# Designing an antibody Fv against a Pedobacter cold shock protein

The target was a CspA-family cold shock protein from Pedobacter. Its binding site lay mainly on β-strands, with adjoining loops and a short helix.

Target sequence: MKRIGKIINLNYALGIGEISDRNDQEIFFDIADISGVAEPNCTVQFEIEMKLQGLRAIKVIPIDSSN

Starting Fv: VH: QVQLVQSGAEVKKPGSSVKVSCKASGGDFSGRNFSWVRQAPGQGLEWMGWIIPKLGAFNYAQKFQGRVIITADESSNTAYMELNSLKSEDTAVYYCAKYRATTTVVDGLYVNEISLIWGQGTMVTVSS VL: DIVLTQTPLSLPVSLGDQASISCRSSQSLLQSNGNTYLHWYLQKPGQSPKLLIYKVSNRASGVPDRFSGSGSGTDFTLKISRVEAEDLGVYFCSQSTSQGQITFGAGTKLELK

Co-folded model of the target and the binder:
Amino acid sequence: MKRIGKIINLNYALGIGEISDRNDQEIFFDIADISGVAEPNCTVQFEIEMKLQGLRAIKVIPIDSSN
Amino acid sequence: QVQLVQSGAEVKKPGSSVKVSCKASGGDFSGRNFSWVRQAPGQGLEWMGWIIPKLGAFNYAQKFQGRVIITADESSNTAYMELNSLKSEDTAVYYCAKYRATTTVVDGLYVNEISLIWGQGTMVTVSS
Amino acid sequence: DIVLTQTPLSLPVSLGDQASISCRSSQSLLQSNGNTYLHWYLQKPGQSPKLLIYKVSNRASGVPDRFSGSGSGTDFTLKISRVEAEDLGVYFCSQSTSQGQITFGAGTKLELK
């Protein structure tokens, strides 16, 4: 299921990004899962992958038309 | 789950170079990002650099600029750290490390967790 | 470069004691986005370091609630409410900049009296 959120943080030192979804809930993702160019405050499309050990955001795709 | 396995210990002479490997296996996050940290005997941790190969992104600590080269081979899920012009103060255990972020759902809310995965360390001894 | 200064460098304790470790930064670690990337690690003898606390006060996976982190700006504290034997080792604070530079404190050795 595709979701919309906003990147609120990219921590390259940890390799971890944070997305705030439409309900203001934060979810972590691996920065390596970004497709394309992304910056903080960029609107993204993403999916939630269910694993036995938890969820994660994957397939993080910028959809901001500003570029 | 994810394991980081490093190459074996090395003994080097001053002025030479060392290249330590770090192979990621056993998980969804293998080969994506790596950080390199060293620890001299009885001393603290010293960050050297990180690489995110898929993004072509890397960064080095200023004290190692010009001496360190961090690379990765995505086909083998292996990162490398090369340190040139070795001196006796470069004697240390060299670690690769990787962060992993996961999310669980508790009572309809996301609970985010960060964990850190380290390699076993590689002892590099620089002696005359 | 940001320098992290830990105090004390050695902290002798008895099991069951409270312990408090300080980390002071040469510059404010508060980022413009409101985040502070100050982390705590424990290295037990003969082991690789382990992440305990990230972003000042958030416990990493599997870390007991007797560990807590606090602070802001330049001054940060790790507290252990009741020291247990598995808590012995060297504690490091660490920070990362928005440019991805990382530094560590010199470490605090938590050891038995």

All structures and binding effects here were model predictions, and experiments might show something different. Residues are numbered sequentially along each chain, not by an antibody scheme.

In the starting model, heavy CDR-H3 covered target Leu14, Ile16, Ile27 and Phe28, while CDR-H1 and CDR-H2 reached the helix at Ile31 to Asp33. The light chain met the target's polar Asn9, Asn11 and Glu18. Each mutant was made from, and compared with, the best design so far, called the template.

## CDR-H3 and its neighbours on the hydrophobic face

Heavy F29Y/N33G/Y99R/T104S was predicted to bind more weakly. In the template, heavy Tyr99 rested on target Leu14 and heavy Phe29 on target Arg56. The mutant could not be placed reliably, so its contacts were unknown. A charged arginine may have suited the leucine poorly, but no change was tested alone.

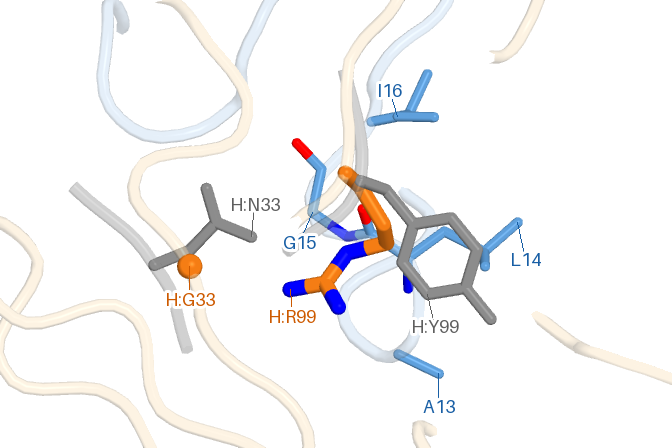
Heavy Y99R/N33G near target Ala13, Leu14, Gly15 and Ile16, with old side chains gray, new ones orange and target residues blue. The close-ups each come from a single predicted structure, whose polar contacts are dashed; some don't hold up in repeat predictions, and the text doesn't count them.

Predicted affinity also fell with heavy Y99V/A101D. Heavy Ala101 had sat against target Ile16 and Phe28, where an aspartate could be costly to bury, and valine would have less reach than tyrosine toward target Leu14. Both explanations were inferences, as no dependable complex emerged.

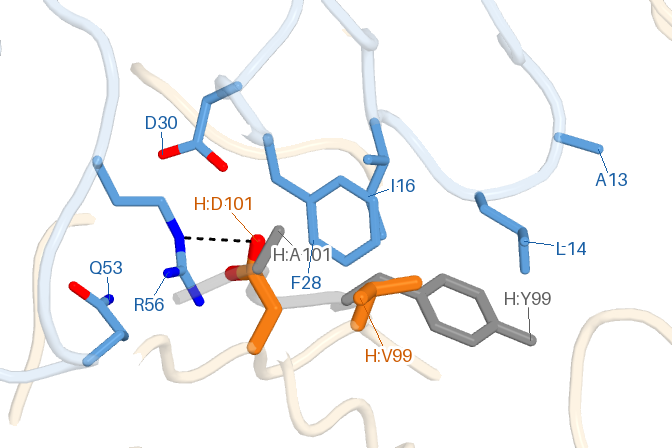
Heavy Y99V/A101D near target Leu14, Ile16, Phe28 and Asp30.

Heavy F29T/G108P underperformed in silico. It removed the ring that lay against target Arg56 and put a rigid proline where glycine had grazed target Gln25. Lost packing or a distorted loop could have been responsible, but the binding geometry was uncertain.

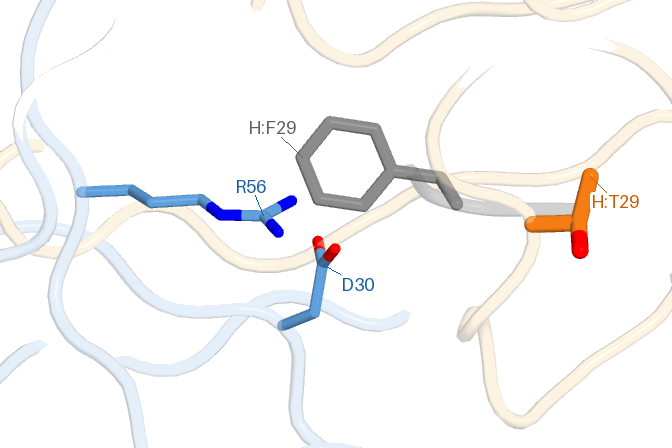
Heavy F29T, overlaid on the template's pose, near target Asp30 and Arg56.

Heavy W50A/Y110Q was expected to hurt binding. Heavy Trp50 had covered target Tyr12 and Ala13, while heavy Tyr110 lay along target Gln25 and Ile27. Removing both rings probably sacrificed packing surface, although the mutant gave no trustworthy structure to check.

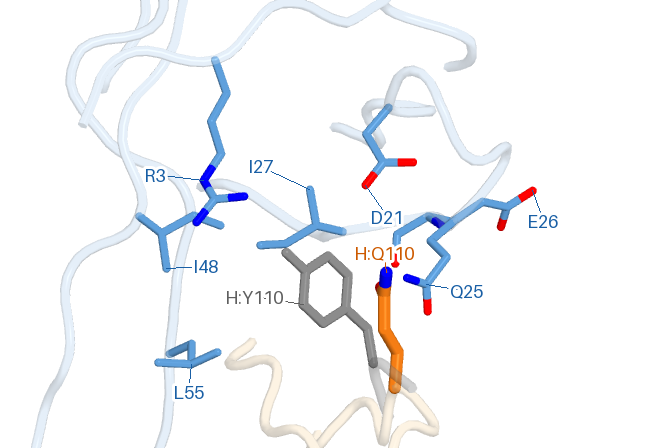
Heavy Y110Q, overlaid on the template's pose, near target Gln25, Glu26 and Ile27.

Heavy D28E/A101G/T102P/G108D was predicted to diminish binding. Heavy Asp28 had formed salt bridges with target Lys51 and Arg56, and glutamate kept that charge. The other changes all added or removed glycine or proline, which may have reshaped CDR-H3 over target Ile16 and Phe28. The new contacts could not be established.

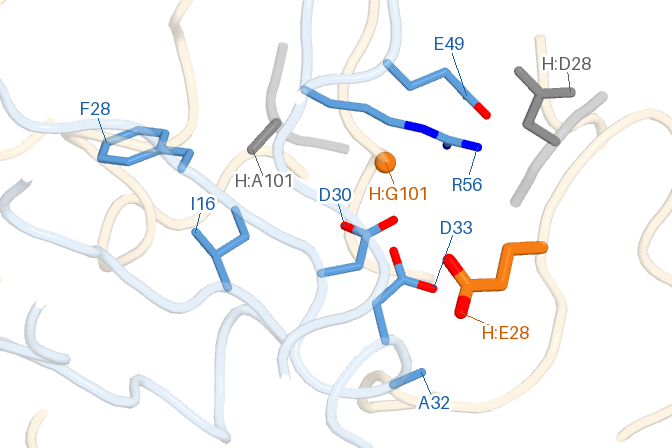
Heavy D28E/A101G, overlaid on the template's pose, near target Ile16, Phe28, Glu49 and Arg56.

With heavy Y99W/T102V/G108L and light S96H, predicted affinity fell. Apart from heavy Tyr99 on target Leu14, the replaced residues had made only glancing contact. Bulkier side chains may have crowded the interface, but the modelled complex was too uncertain to show this.

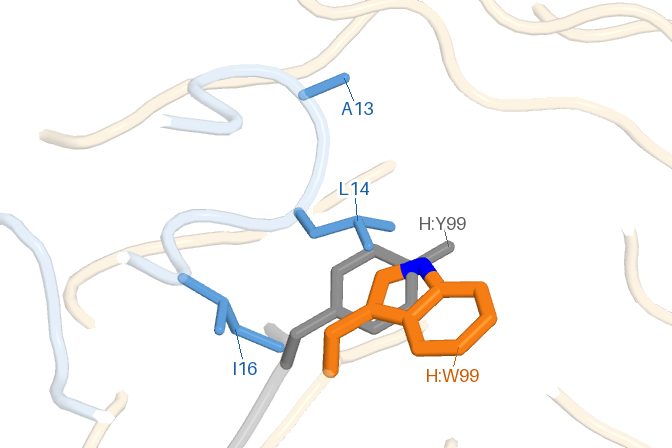
Heavy Y99W near target Ala13, Leu14 and Ile16.

Heavy Y99L/A101G was predicted to bind more weakly. It trimmed side chains that had touched target Leu14, Ile16 and Phe28, and no reliable arrangement was found. Hydrophobicity alone may not have replaced the tyrosine ring, though the glycine's share was unknown.

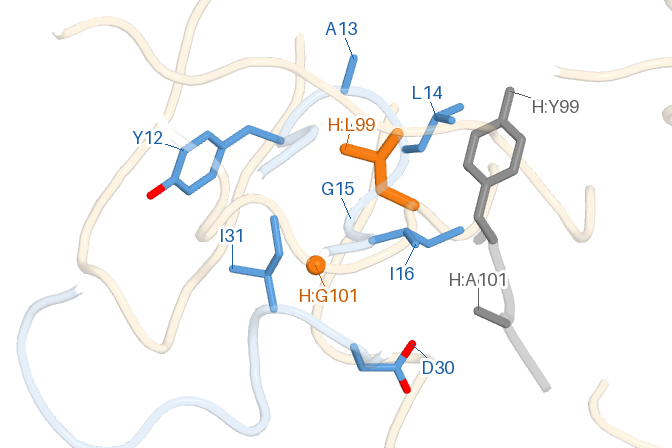
Heavy Y99L/A101G, overlaid on the template's pose, near target Ala13, Leu14 and Ile16.

## CDR-L1 at the polar strands, and accompanying loops

Heavy L55M with light N33S left predicted affinity about the same, and the template was retained. Methionine kept leucine's contact with target Ile31 and added Ala32, while heavy Tyr110 gained packing against target Glu26. Light Ser33, however, lost asparagine's hydrogen bond to target Asn9. These effects may have cancelled.

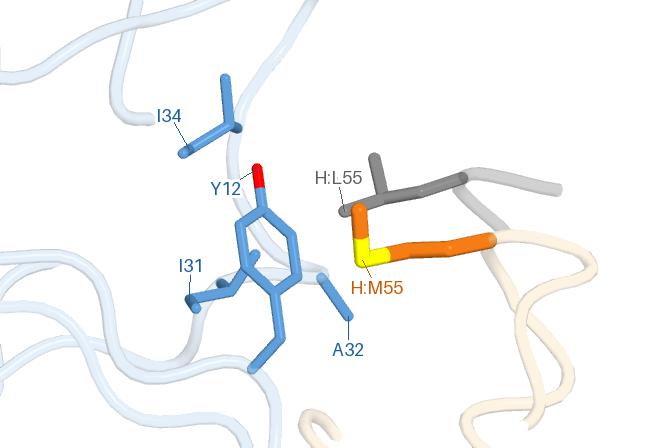
Heavy L55M near target Tyr12, Ile31, Ala32 and Ile34.

Light Q31H/Q99P underperformed in silico. Neither original residue had a steady contact with the target, and the mutant's placement was unresolved, so the contacts did not explain the result.

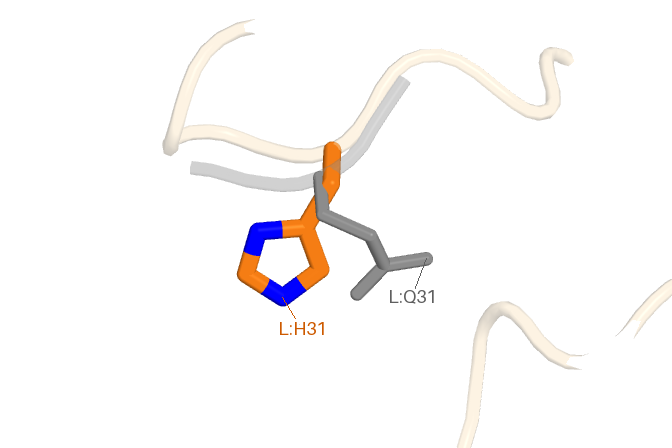
Light Q31H, overlaid on the template's pose, with no target residue near enough to draw.

Heavy A101G with light N33G was predicted to bind more tightly and became the template. Both glycines gave up direct contact: heavy Gly101 only skimmed target Ile16 and Phe28, and light Gly33 lacked the hydrogen bond to target Asn9. Elsewhere, heavy Thr103 gained a hydrogen bond to the backbone of target Phe28, and light Tyr37 reached target Leu14. Heavy Asp28 lost its salt bridge to target Lys51, and light Tyr54 left target Phe28. The loops may have settled differently with smaller, more flexible residues. Since heavy A101G had also appeared in two underperforming mutants, any benefit from it probably depended on context.

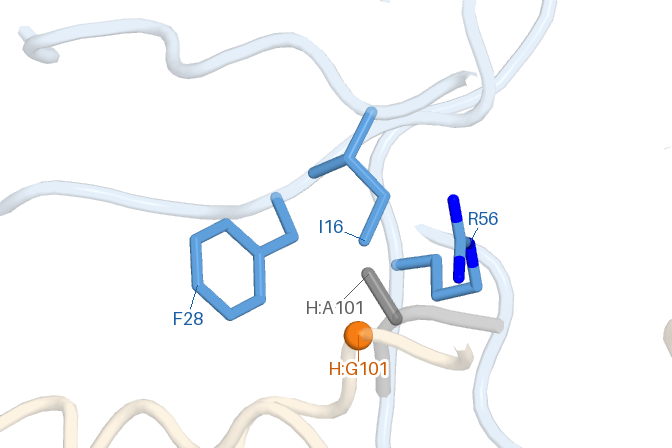
Heavy A101G near target Ile16, Phe28 and Arg56.

Predicted affinity rose with heavy N33S and light N35M, and both were carried forward. Each asparagine had only brushed the target. Heavy Ser33 hydrogen-bonded to the backbone of target Ala13 and packed against Leu14, while the longer light Met35 lay across target Ile8, Asn9 and Glu18. Nearby, light Ser32 gained hydrogen bonds with target Ile8 and Asn9 and contact with Pro40. This closer fit apparently outweighed the lost bond from light Tyr37 to target Asn9 and lost heavy-chain packing on target Asp30 and Ile31.

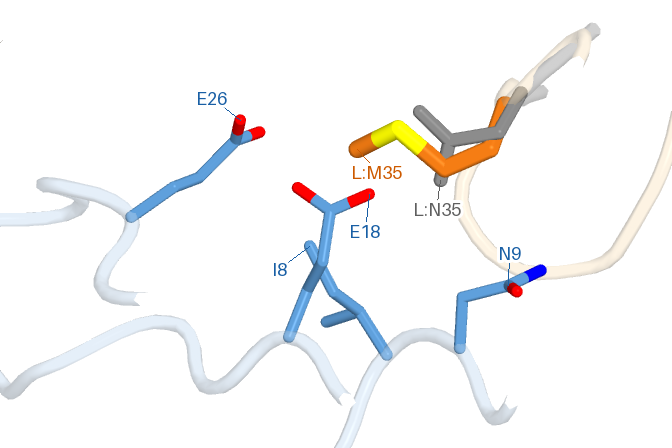
Light N35M near target Ile8, Asn9, Glu18 and Glu26.

Heavy S33N/S35D/L55I/I114V was expected to hurt binding. The restored heavy Asn33 bonded to the backbone of target Leu14 instead of Ala13, and heavy Ile55 loosened the contact with target Ala32. Heavy Val114 still met target Ile16 and Phe28, and heavy Asp35, like serine, scarcely reached Ala13. Despite gains such as a salt bridge from heavy Arg32 to target Asp33, light Ser32 and Gly33 lost their bonds to the backbone of target Ile8, suggesting that the whole Fv had shifted.

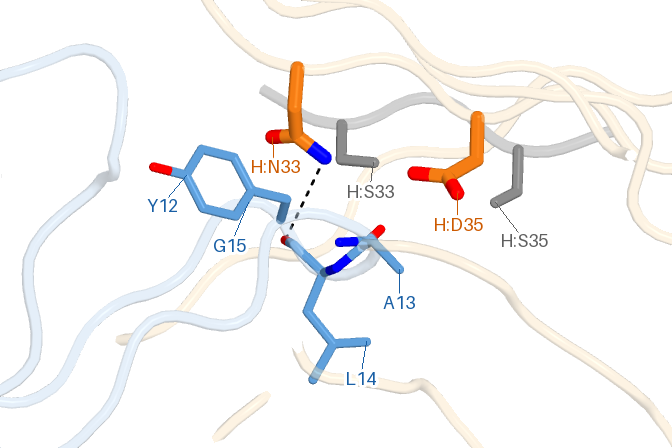
Heavy S33N/S35D near target Tyr12, Ala13, Leu14 and Gly15.

Heavy L109R/Y110L with light M35K/Q99N was predicted to boost binding and became the template. Light Lys35 gave up methionine's packing on target Ile8 but kept that on Asn9 and Glu18, and added salt bridges to Glu18 and Glu26. A long aliphatic chain with a positive tip suited this acidic patch and was a plausible, though unisolated, source of the gain. Heavy Leu110 lost tyrosine's contact with target Ile27 but kept its backbone hydrogen bond to Gln25. Heavy Arg109 remained marginal, and light Asn99 made no steady contact.

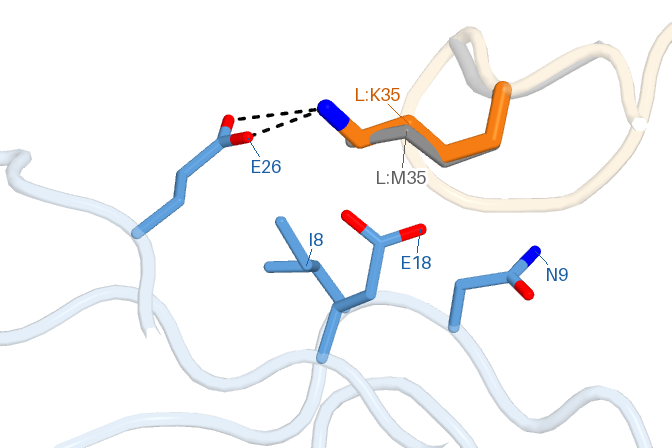
Light M35K near target Ile8, Asn9, Glu18 and Glu26.

## Around target Ala13 and Leu14, and the interface rim

Predicted affinity fell sharply with heavy S33L/E113R/I114P and light G100D. Leucine could not supply the side-chain hydrogen bond from heavy Ser33 to target Ala13, and proline may have disrupted the loop where heavy Ile114 met target Ile16 and Phe28. The two charge changes fell at lightly contacting positions. Without a credible model of the complex, the causes stayed unresolved.

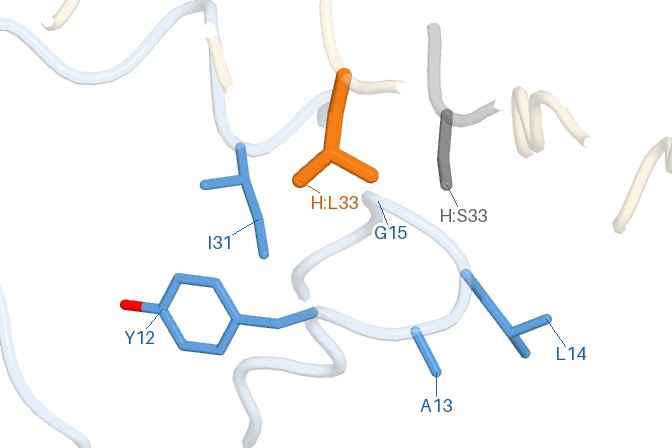
Heavy S33L near target Tyr12, Ala13, Leu14 and Gly15.

Heavy Y99H with light Q31D was predicted to bind far more weakly. Local contacts persisted: heavy His99 touched target Leu14, and light Asp31 kept the hydrogen bond to target Asn9 that glutamine made in this template. Light Ser32, however, lost its hold on target Ile8, Asn9 and Pro40. The shorter, charged aspartate may have displaced CDR-L1, or histidine may have been a poorer partner for leucine.

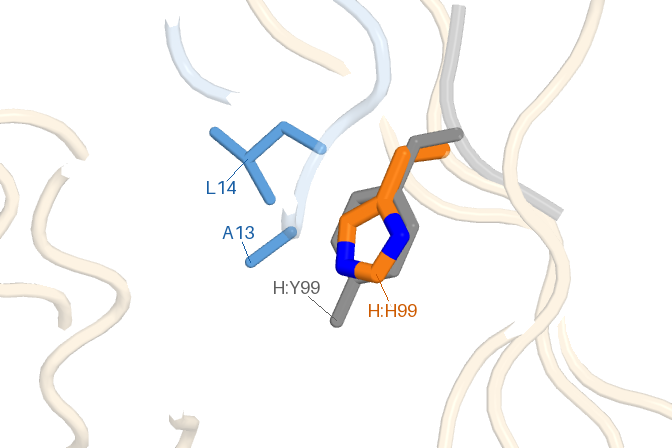
Heavy Y99H near target Ala13 and Leu14.

Heavy V111K with light T97N outperformed the template in silico and was kept. Neither valine nor lysine at heavy 111 contacted the target steadily, and light Asn97 only grazed target Asn11, where threonine had grazed Asn11 and Ala13. The contacts offered no explanation for the gain.

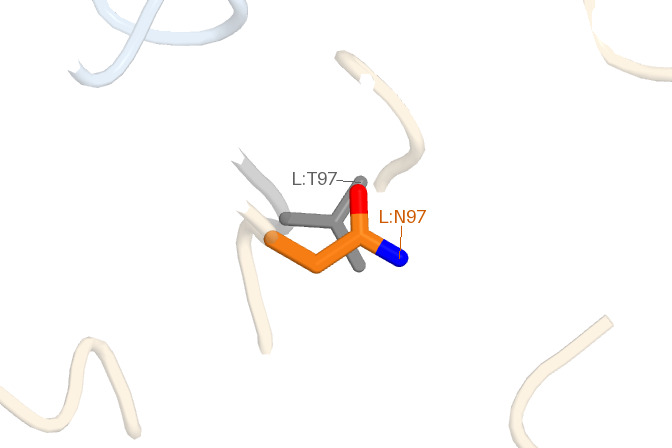
Light T97N, with no target residue near enough to draw.

## The whole interface

That mutant was the best design overall and was predicted to bind far more tightly than the start. It carried heavy N33S/A101G/L109R/Y110L/V111K and light N33G/N35K/T97N/Q99N.

Final Fv: VH: QVQLVQSGAEVKKPGSSVKVSCKASGGDFSGRSFSWVRQAPGQGLEWMGWIIPKLGAFNYAQKFQGRVIITADESSNTAYMELNSLKSEDTAVYYCAKYRGTTTVVDGRLKNEISLIWGQGTMVTVSS VL: DIVLTQTPLSLPVSLGDQASISCRSSQSLLQSGGKTYLHWYLQKPGQSPKLLIYKVSNRASGVPDRFSGSGSGTDFTLKISRVEAEDLGVYFCSQSNSNGQITFGAGTKLELK

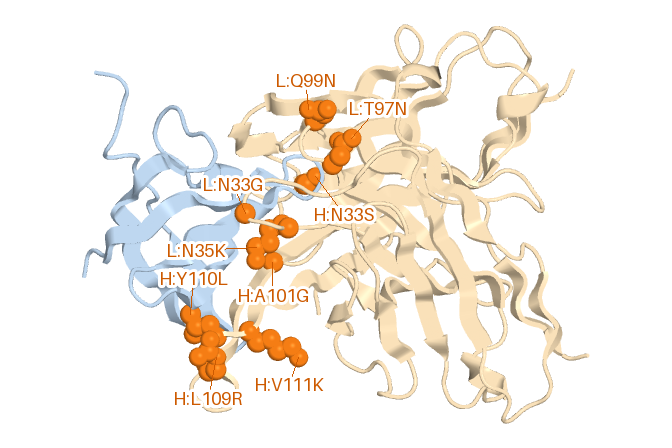
The final complex, with the target pale blue, the binder pale orange and side chains that differ from the start as orange spheres.

On the target's hydrophobic face, the predictions favored keeping aromatic and aliphatic cover: heavy Trp50 on Tyr12 and Ala13, heavy Tyr99 on Leu14, and heavy Ile114 on Ile16 and Phe28. Small hydroxyl side chains suited the exposed target backbone, with heavy Ser33 bonding to Ala13 and heavy Thr103 to Phe28. Glycines at heavy 101 and light 33 were favored as a pair.

On the polar side, the predictions favored light Gln31, Ser32 and Gly33 hydrogen-bonded along target Ile8 and Asn9. Positive side chains matched the target's acids: light Lys35 at Glu18 and Glu26, light Lys55 at Glu18, heavy Arg32 at Asp30 and heavy Lys54 at Asp33.

Because changes always came in groups, the warnings were tentative. The predictions favored avoiding replacements of heavy Tyr99, new prolines in either CDR3, aspartate at heavy 101, side chains larger than serine at heavy 33, and combinations that pulled CDR-L1 away from target Ile8 and Asn9.